The starting design was a 126-residue nanobody modelled against a GntR family transcriptional regulator from Actinomycetes.

Target sequence: MFDDTRPIFLQLADRVANDVLRGVYEEEQQVPSTNELAAYLRINPATAGKALNRLVDAGVLYKKRGIGMFVSTGAKALIADERQQAFVDRYVVPLIAEAGTLGLSTPDIVRLIEQKAKESAQ

Starting nanobody: QVQLQESGGGLVQAGGSLRLSCAASGSISSNYLMGWYRQAPGKEREFVAGIFSFGNTAYADSVKGRFTISRDNAKNTVYLQMNSLKPEDTAVYYCAVKNINLASDDDDDDLFKEYWGQGTQVTVSS

Predicted starting complex, target first:
């Protein structure tokens, strides 16, 4: 399911990357073709092609001419690393900024995180 | 705008060890891979090992357990410790830095720019 907040080709690239990260596609496994994805998701083939080519350019996928596209060796680590960096930028940086506004020290933030993590495990 | 300087290649007997290093200068993206590829005569260049900006590592199956990649962030330098070397490891080893920006909305050519070293020969005699 795609939403209106971002270009569809970026959302599709994220979806394929998530499947690699979660192990739906193993490294060196063939992924669906541009046309197969476009048909299944009911999207423009050019959009599906743009998403897959972005993943090829990033090194997540590679092409075998006349055969298809495959998950690169190291793709899972690449995606995990990108997601960890994005997590810091999206959540940790704003958390530190807001905590500063509220007069919370770094030890205060750590203590709160540990407490809330305990509560979620229960 | 990224320059890579490799060192540490050479000739070694099977079972031996070598340590490659690659120093990067210039501007590196906040999201990147630094790592090693190799090319044996008559073969395509293949991935060996890499370390990503957040510290995740990846290894080709053929080198897992024998090679270790590490990084000194202060020096923008990556090291490849190669142990238990085999004749099959004989190749030119290339250092690479690749920008990775999957989340960008931009279609800029620099999103996935690749920079390559000159290569260093590793020869493992039987």
């Amino acid at each position: 399911m795609f939403d209106d907040t971002r270009p569809i080709f970026l959302q599709l690239a994220d979806r394929v990357a998530n499947d690699v990260l979660r192990g739906v596609y193993e490294e060196e496994q063939q992924v669906p073709s541009t046309n197969e994805l476009a048909a299944y998701l009911r999207i423009n083939p050019a959009t599906a092609g743009k998403a897959l080519n972005r993943l090829v350019d990033a090194g997540v996928l590679y092409k075998k001419r006349g055969i298809g596209m495959f998950v690169s060796t190291g793709a899972k680590a690449l995606i995990a690393d990108e997601r960890q960096q994005a997590f810091v930028d999206r959540y940790v940086v704003p958390l530190i900024a807001e905590a500063g506004t509220l007069g919370l020290s770094t030890p205060d933030i750590v203590r709160l995180i540990e407490q809330k993590a305990k509560e979620s495990a229960q | 705008q990224v320059q890579l300087q490799e060192s540490g290649g050479g000739l070694v007997q099977a079972g031996g060890s070598l340590r490659l290093s690659c120093a990067a200068s210039g501007s590196i993206s906040s999201n990147y891979l630094m790592g090693w590829y190799r090319q044996a005569p008559g073969k395509e260049r293949e991935f060996v090992a890499g370390i990503f900006s957040f510290g995740n590592t990846a290894y080709a199956d053929s080198v897992k357990g024998r090679f270790t990649i590490s990084r000194d962030n202060a020096k923008n330098t990556v090291y490849l410790q190669m142990n238990s070397l085999k004749p099959e490891d004989t190749a030119v080893y290339y250092c690479a830095v690749k920008n990775i920006n999957l989340a960008s909305d931009d279609d800029d050519d620099d999103l996935f720019k690749e920079y390559w070293g000159q290569g260093t020969q590793v020869t493992v005699s039987s």

Residues are numbered sequentially along each chain, without an antibody numbering scheme. All structures and effects described here come from computational prediction and may differ from real binding.

The nanobody's CDR2 lay along a target helix, with F52 against A77, L78 and D81, and F54 against D81, Q84, Q85 and V88. Its S53, F54 and N56 hydrogen-bonded to target D81. In CDR3, backbone groups bonded to target R54, while I100, L102 and F112 covered target L78, A58 and their neighbours. Binder D105 rested on target L10, binder D107 paired with K50, and framework F47 touched T73. Each round altered the working design, the best nanobody up to that point.

## Round 1: F54W

The CDR2 replacement F54W was predicted to weaken binding greatly. Phenylalanine had lain along the target helix from D81 to V88, but with tryptophan no reliable complex emerged. The larger indole may not fit there. The starting design was kept.

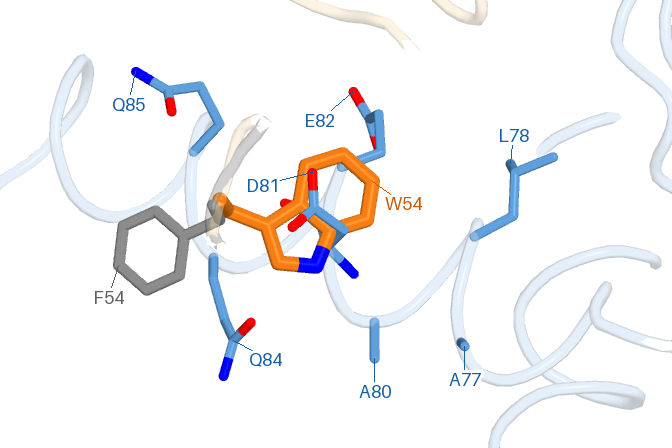
F54W laid onto the earlier pose near target D81, Q84 and Q85, with the old side chain gray, the new one orange and target residues blue. Each close-up shows one of several predicted models, with close polar atoms joined by dashes; the text counts only contacts that most of the models share.

## Round 2: T57K

T57K, also in CDR2, was expected to leave affinity about the same and was not adopted. Both side chains only grazed target A77, suggesting a peripheral position. A new backbone hydrogen bond from binder A103 to target E82 brought no evident benefit.

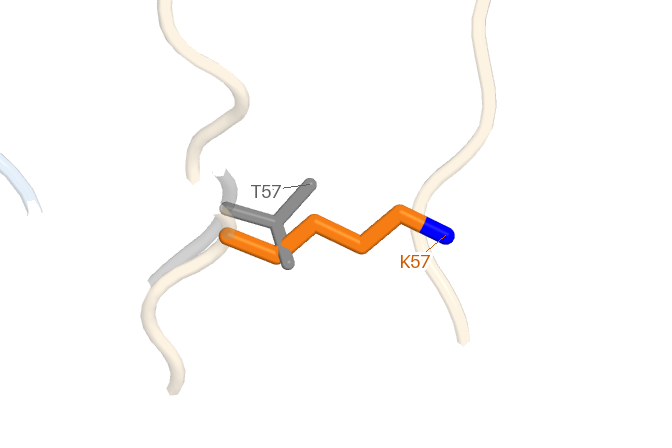
T57K, with no target residue close enough to be drawn.

## Round 3: A103S

In CDR3, A103S was predicted to strengthen binding and entered the working design. Alanine had only brushed target R54 and E82, whereas serine bonded to E82 through both backbone and hydroxyl, a natural donor for a carboxylate. The gain may have been shared: binder N31 now met target Q85, D105 formed a salt bridge with R6, and the D106 backbone bonded to R54.

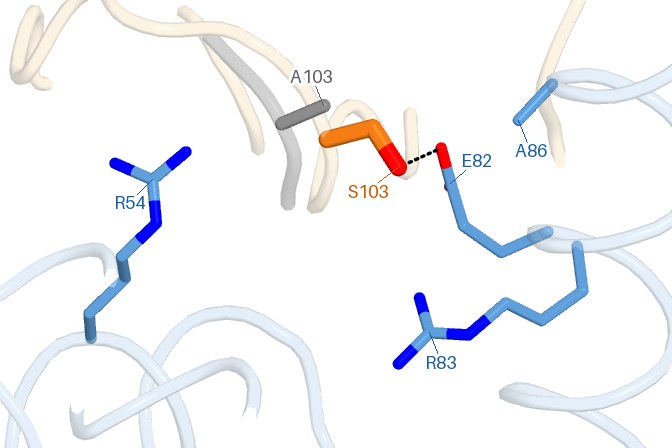
A103S beside target R54 and E82.

## Round 4: D105G

Replacing CDR3 aspartate with glycine, D105G, was expected to reduce affinity and was rejected. The salt bridge to target R6 vanished, as did hydrogen bonds from binder S53 and G55 to target D81 and from D106 to R54. Losing the charge and loosening the loop could both have contributed.

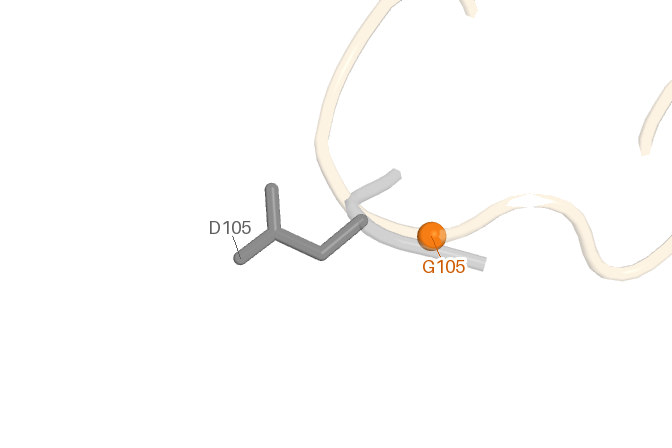
D105G, with the old binder laid onto the new pose and no target residue near enough to draw.

## Round 5: N31P

N31P in CDR1 was expected to hurt and was set aside. Asparagine had rested against target Q85; proline hardly reached E82, and binder S53 lost a hydrogen bond to target D81. The rigid ring may have disturbed the neighbouring CDR2.

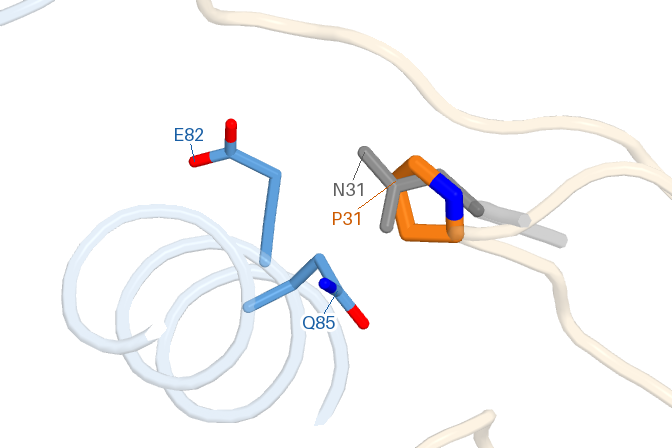
N31P near target E82 and Q85.

## Round 6: F54M

F54M was predicted to strengthen binding and was carried forward. Methionine kept this CDR2 position's backbone bond to target D81 and its packing on D81, Q84 and Q85, while giving up V88. The contacts alone do not explain the gain, though a flexible chain may follow the helix more easily than a ring.

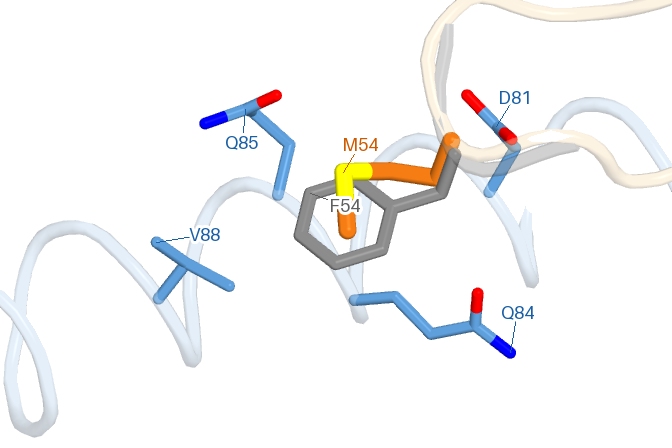
F54M with target D81, Q84, Q85 and V88.

## Round 7: N101R+S103T

Together, the CDR3 replacements N101R+S103T were expected to reduce affinity, so neither was kept. Arginine, like asparagine, scarcely touched target R54. Threonine leaned on target E82 without serine's hydrogen bonds, binder L102 shifted from target L55 toward A58, V60 and L78, and binder N31 left Q85. Either replacement could have been responsible.

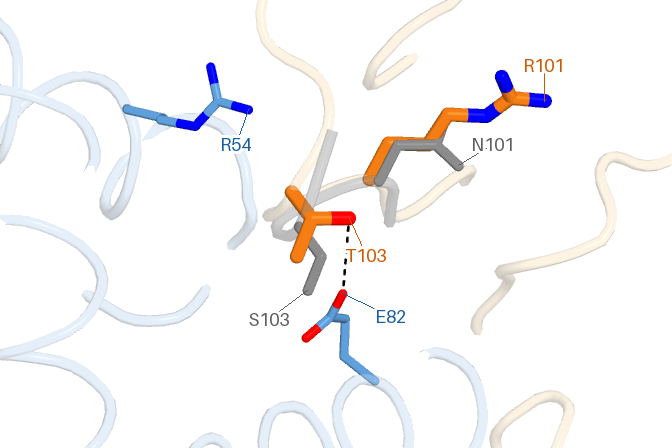
N101R+S103T near target R54 and E82.

## Round 8: F52K

A large weakening of binding was predicted for F52K in CDR2, which was discarded. Phenylalanine had covered target A77, L78 and D81, and the lysine variant had no dependable pose. A charge complementary to D81 apparently could not substitute for nonpolar packing on A77 and L78.

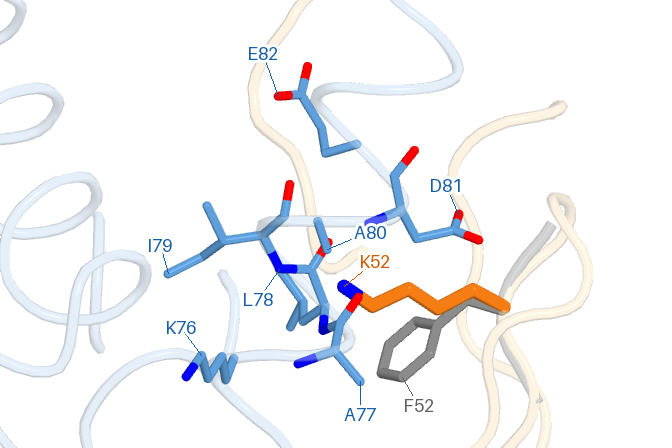
F52K laid onto the earlier pose beside target A77, L78 and D81.

## Round 9: S53M+A58I

The CDR2 pair S53M+A58I was expected to hurt badly and was dropped. Methionine kept the backbone bond to target D81 but lacked serine's hydrogen-bonding hydroxyl. Isoleucine, like alanine, sat on target G74, yet binder F47 lost T73 and binder N56 lost its backbone bond to D81. Thinner bonding around D81 is a plausible cause.

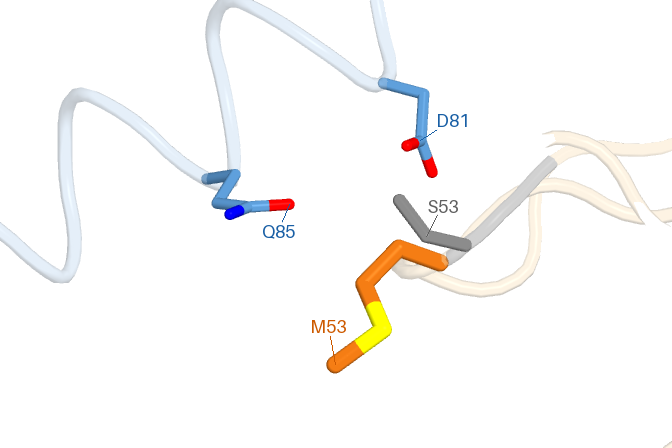
S53M beside target D81 and Q85.

## Round 10: S30R+M54R

S30R+M54R, spanning CDR1 and CDR2, was predicted to weaken binding sharply and was not retained. Serine had merely skimmed target Q85, while methionine had packed against D81, Q84 and Q85. No trustworthy pose remained. Position 54 is the likelier culprit given its closer contact, but neither arginine was tested alone.

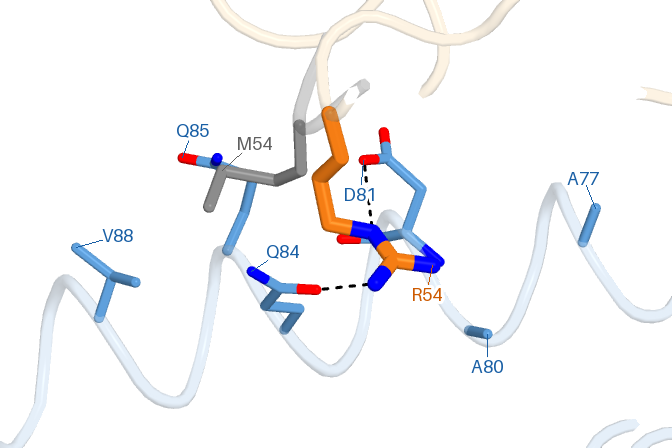
M54R near target D81, Q84, Q85 and V88.

## Round 11: G55V

G55V was expected to reduce affinity severely, leaving the working design unchanged. This CDR2 glycine had bonded to target D81 through its backbone, and with valine the complex could not be placed with confidence. The loop may need a conformation that a branched residue resists.

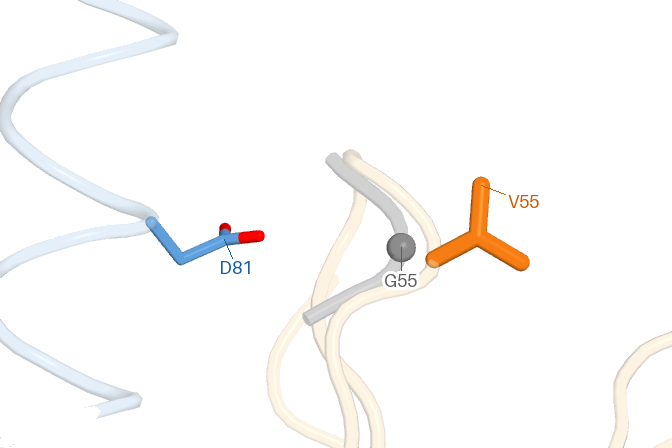
G55V laid onto the earlier pose next to target D81.

## Round 12: A58G+D105E

Combining replacements in CDR2 and CDR3, A58G+D105E was predicted to weaken binding greatly and was rejected. Glycine gave up alanine's contact with target G74. Glutamate still touched target L10 but lost the R6 salt bridge, suggesting that charge alone does not secure that pairing. Binder N56 also lost its backbone bond to target D81. The two effects could not be separated.

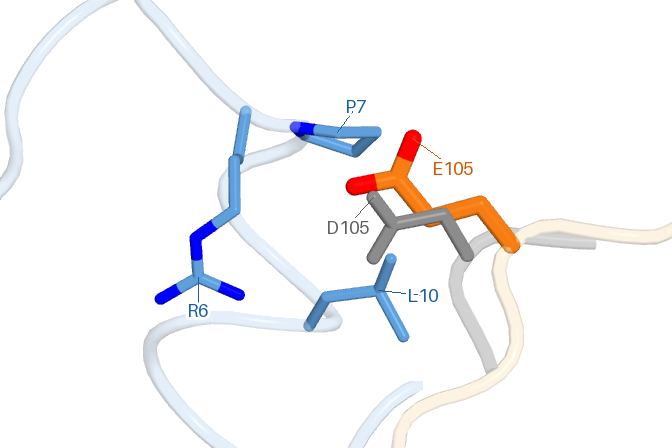
D105E with target R6, P7 and L10.

## Round 13: N31G

Little change in affinity was expected from N31G, and asparagine stayed. Glycine made no lasting contact with the target, so the CDR1 packing on Q85 appeared dispensable. Proline's earlier penalty therefore probably arose from its backbone constraint.

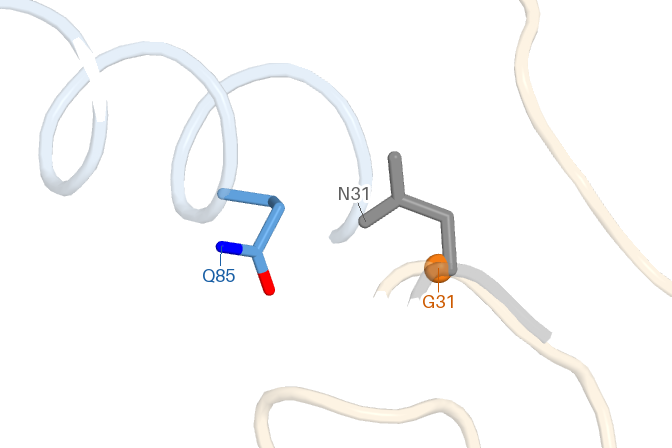
N31G near target Q85.

## Round 14: A58I+D107Q

A58I+D107Q was expected to reduce affinity and was not taken forward. In CDR3, neutral glutamine lost aspartate's salt bridge to target K50. In CDR2, isoleucine stayed on target G74, but the binder's F47 contact with T73 and N56 backbone bond to D81 disappeared, as in round 9. That recurrence hints at crowding by isoleucine, without isolating its cost.

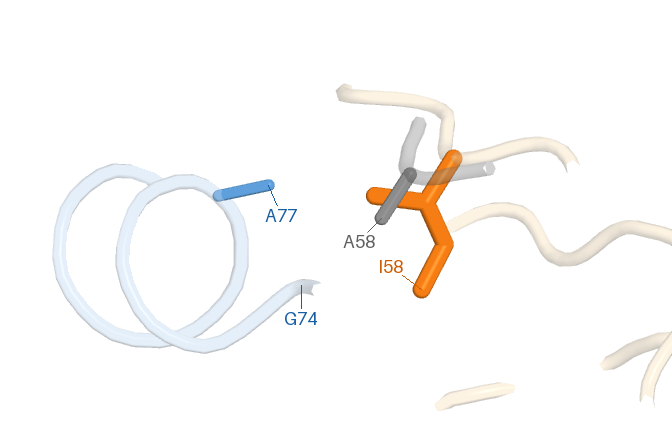
A58I beside target G74 and A77.

## Round 15: S103G+E114I

The CDR3 pair S103G+E114I was predicted to strengthen binding and became the working design. Glycine surrendered serine's hydrogen bonds to target E82, and neither residue at binder position 114 made steady target contact. Binder F47 and L102 also lost target T73 and L55, respectively. These contacts do not explain the gain; a change in loop shape is possible, but neither replacement can be credited alone.

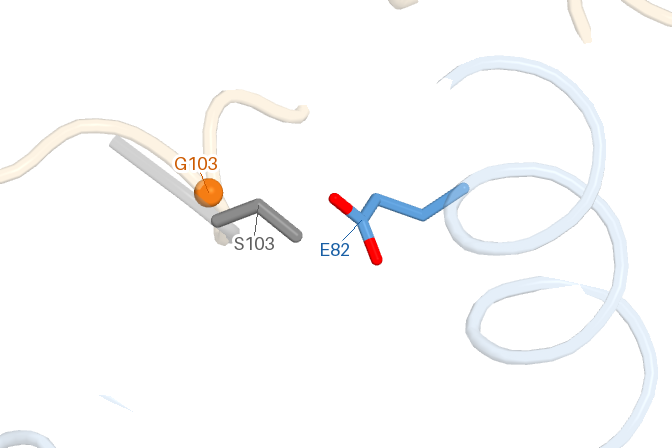
S103G near target E82.

## Round 16: N31S+G103L

With N31S+G103L, affinity was expected to stay essentially level, and the pair was not adopted. The CDR1 serine traded packing on target Q85 for a hydrogen bond to E82, and the CDR3 leucine packed on E82, which glycine had hardly reached. Binder I100 and L102 also gained contacts there, so further engagement of E82 seemed to add little.

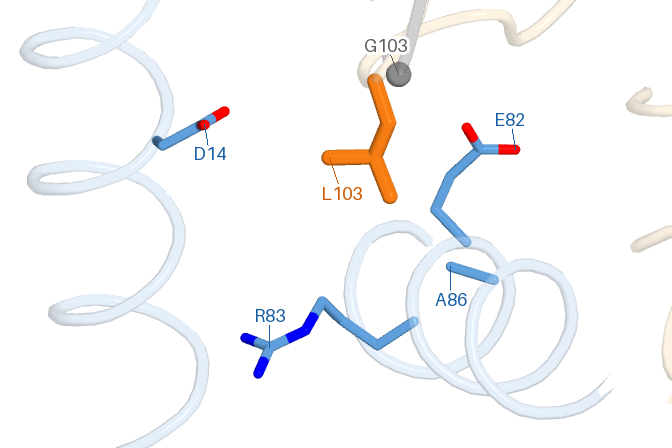
G103L beside target D14, E82, R83 and A86.

## What the target favors

The best design came from round 15. Relative to the start it carried F54M+A103G+E114I, and it was predicted to bind far more strongly, with a confidently modelled interface.

Final nanobody: QVQLQESGGGLVQAGGSLRLSCAASGSISSNYLMGWYRQAPGKEREFVAGIFSMGNTAYADSVKGRFTISRDNAKNTVYLQMNSLKPEDTAVYYCAVKNINLGSDDDDDDLFKIYWGQGTQVTVSS

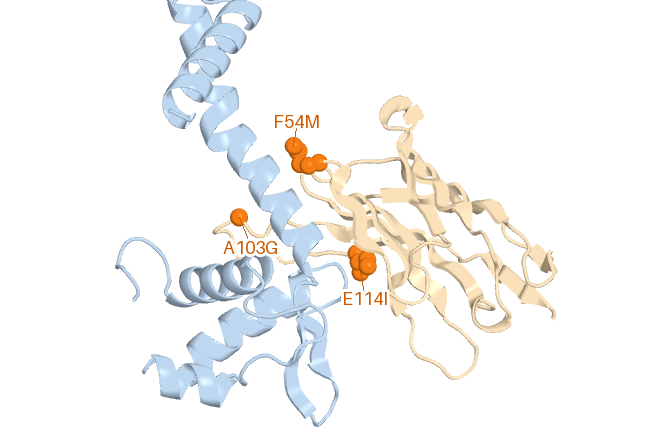
The final complex, with the target pale blue, the binder pale orange and side chains that differ from the start as orange spheres.

The predictions favor a CDR2 fitted closely around target D81, with hydrogen bonds from binder residues 53 to 56. They favor phenylalanine at binder 52 over target A77 and L78, serine at 53, flexible methionine at 54, glycine at 55 and alanine at 58. Lysine at 52, tryptophan at 54 and valine at 55 are best avoided, as is proline at 31 in CDR1. Evidence against methionine at 53, arginine at 54 and resizing 58 came only from paired replacements.

In CDR3, the favored design placed nonpolar I100, L102 and F112 over target L78, A58 and R54, with backbone bonds to R54 and a bond from binder K98 to the target D57 backbone; none of these binder residues was varied. Aspartate at binder 105, paired with target R6, appeared worth preserving. Binder 103 accepted serine or, alongside I114, glycine, so its hydrogen bonds to target E82 seemed optional.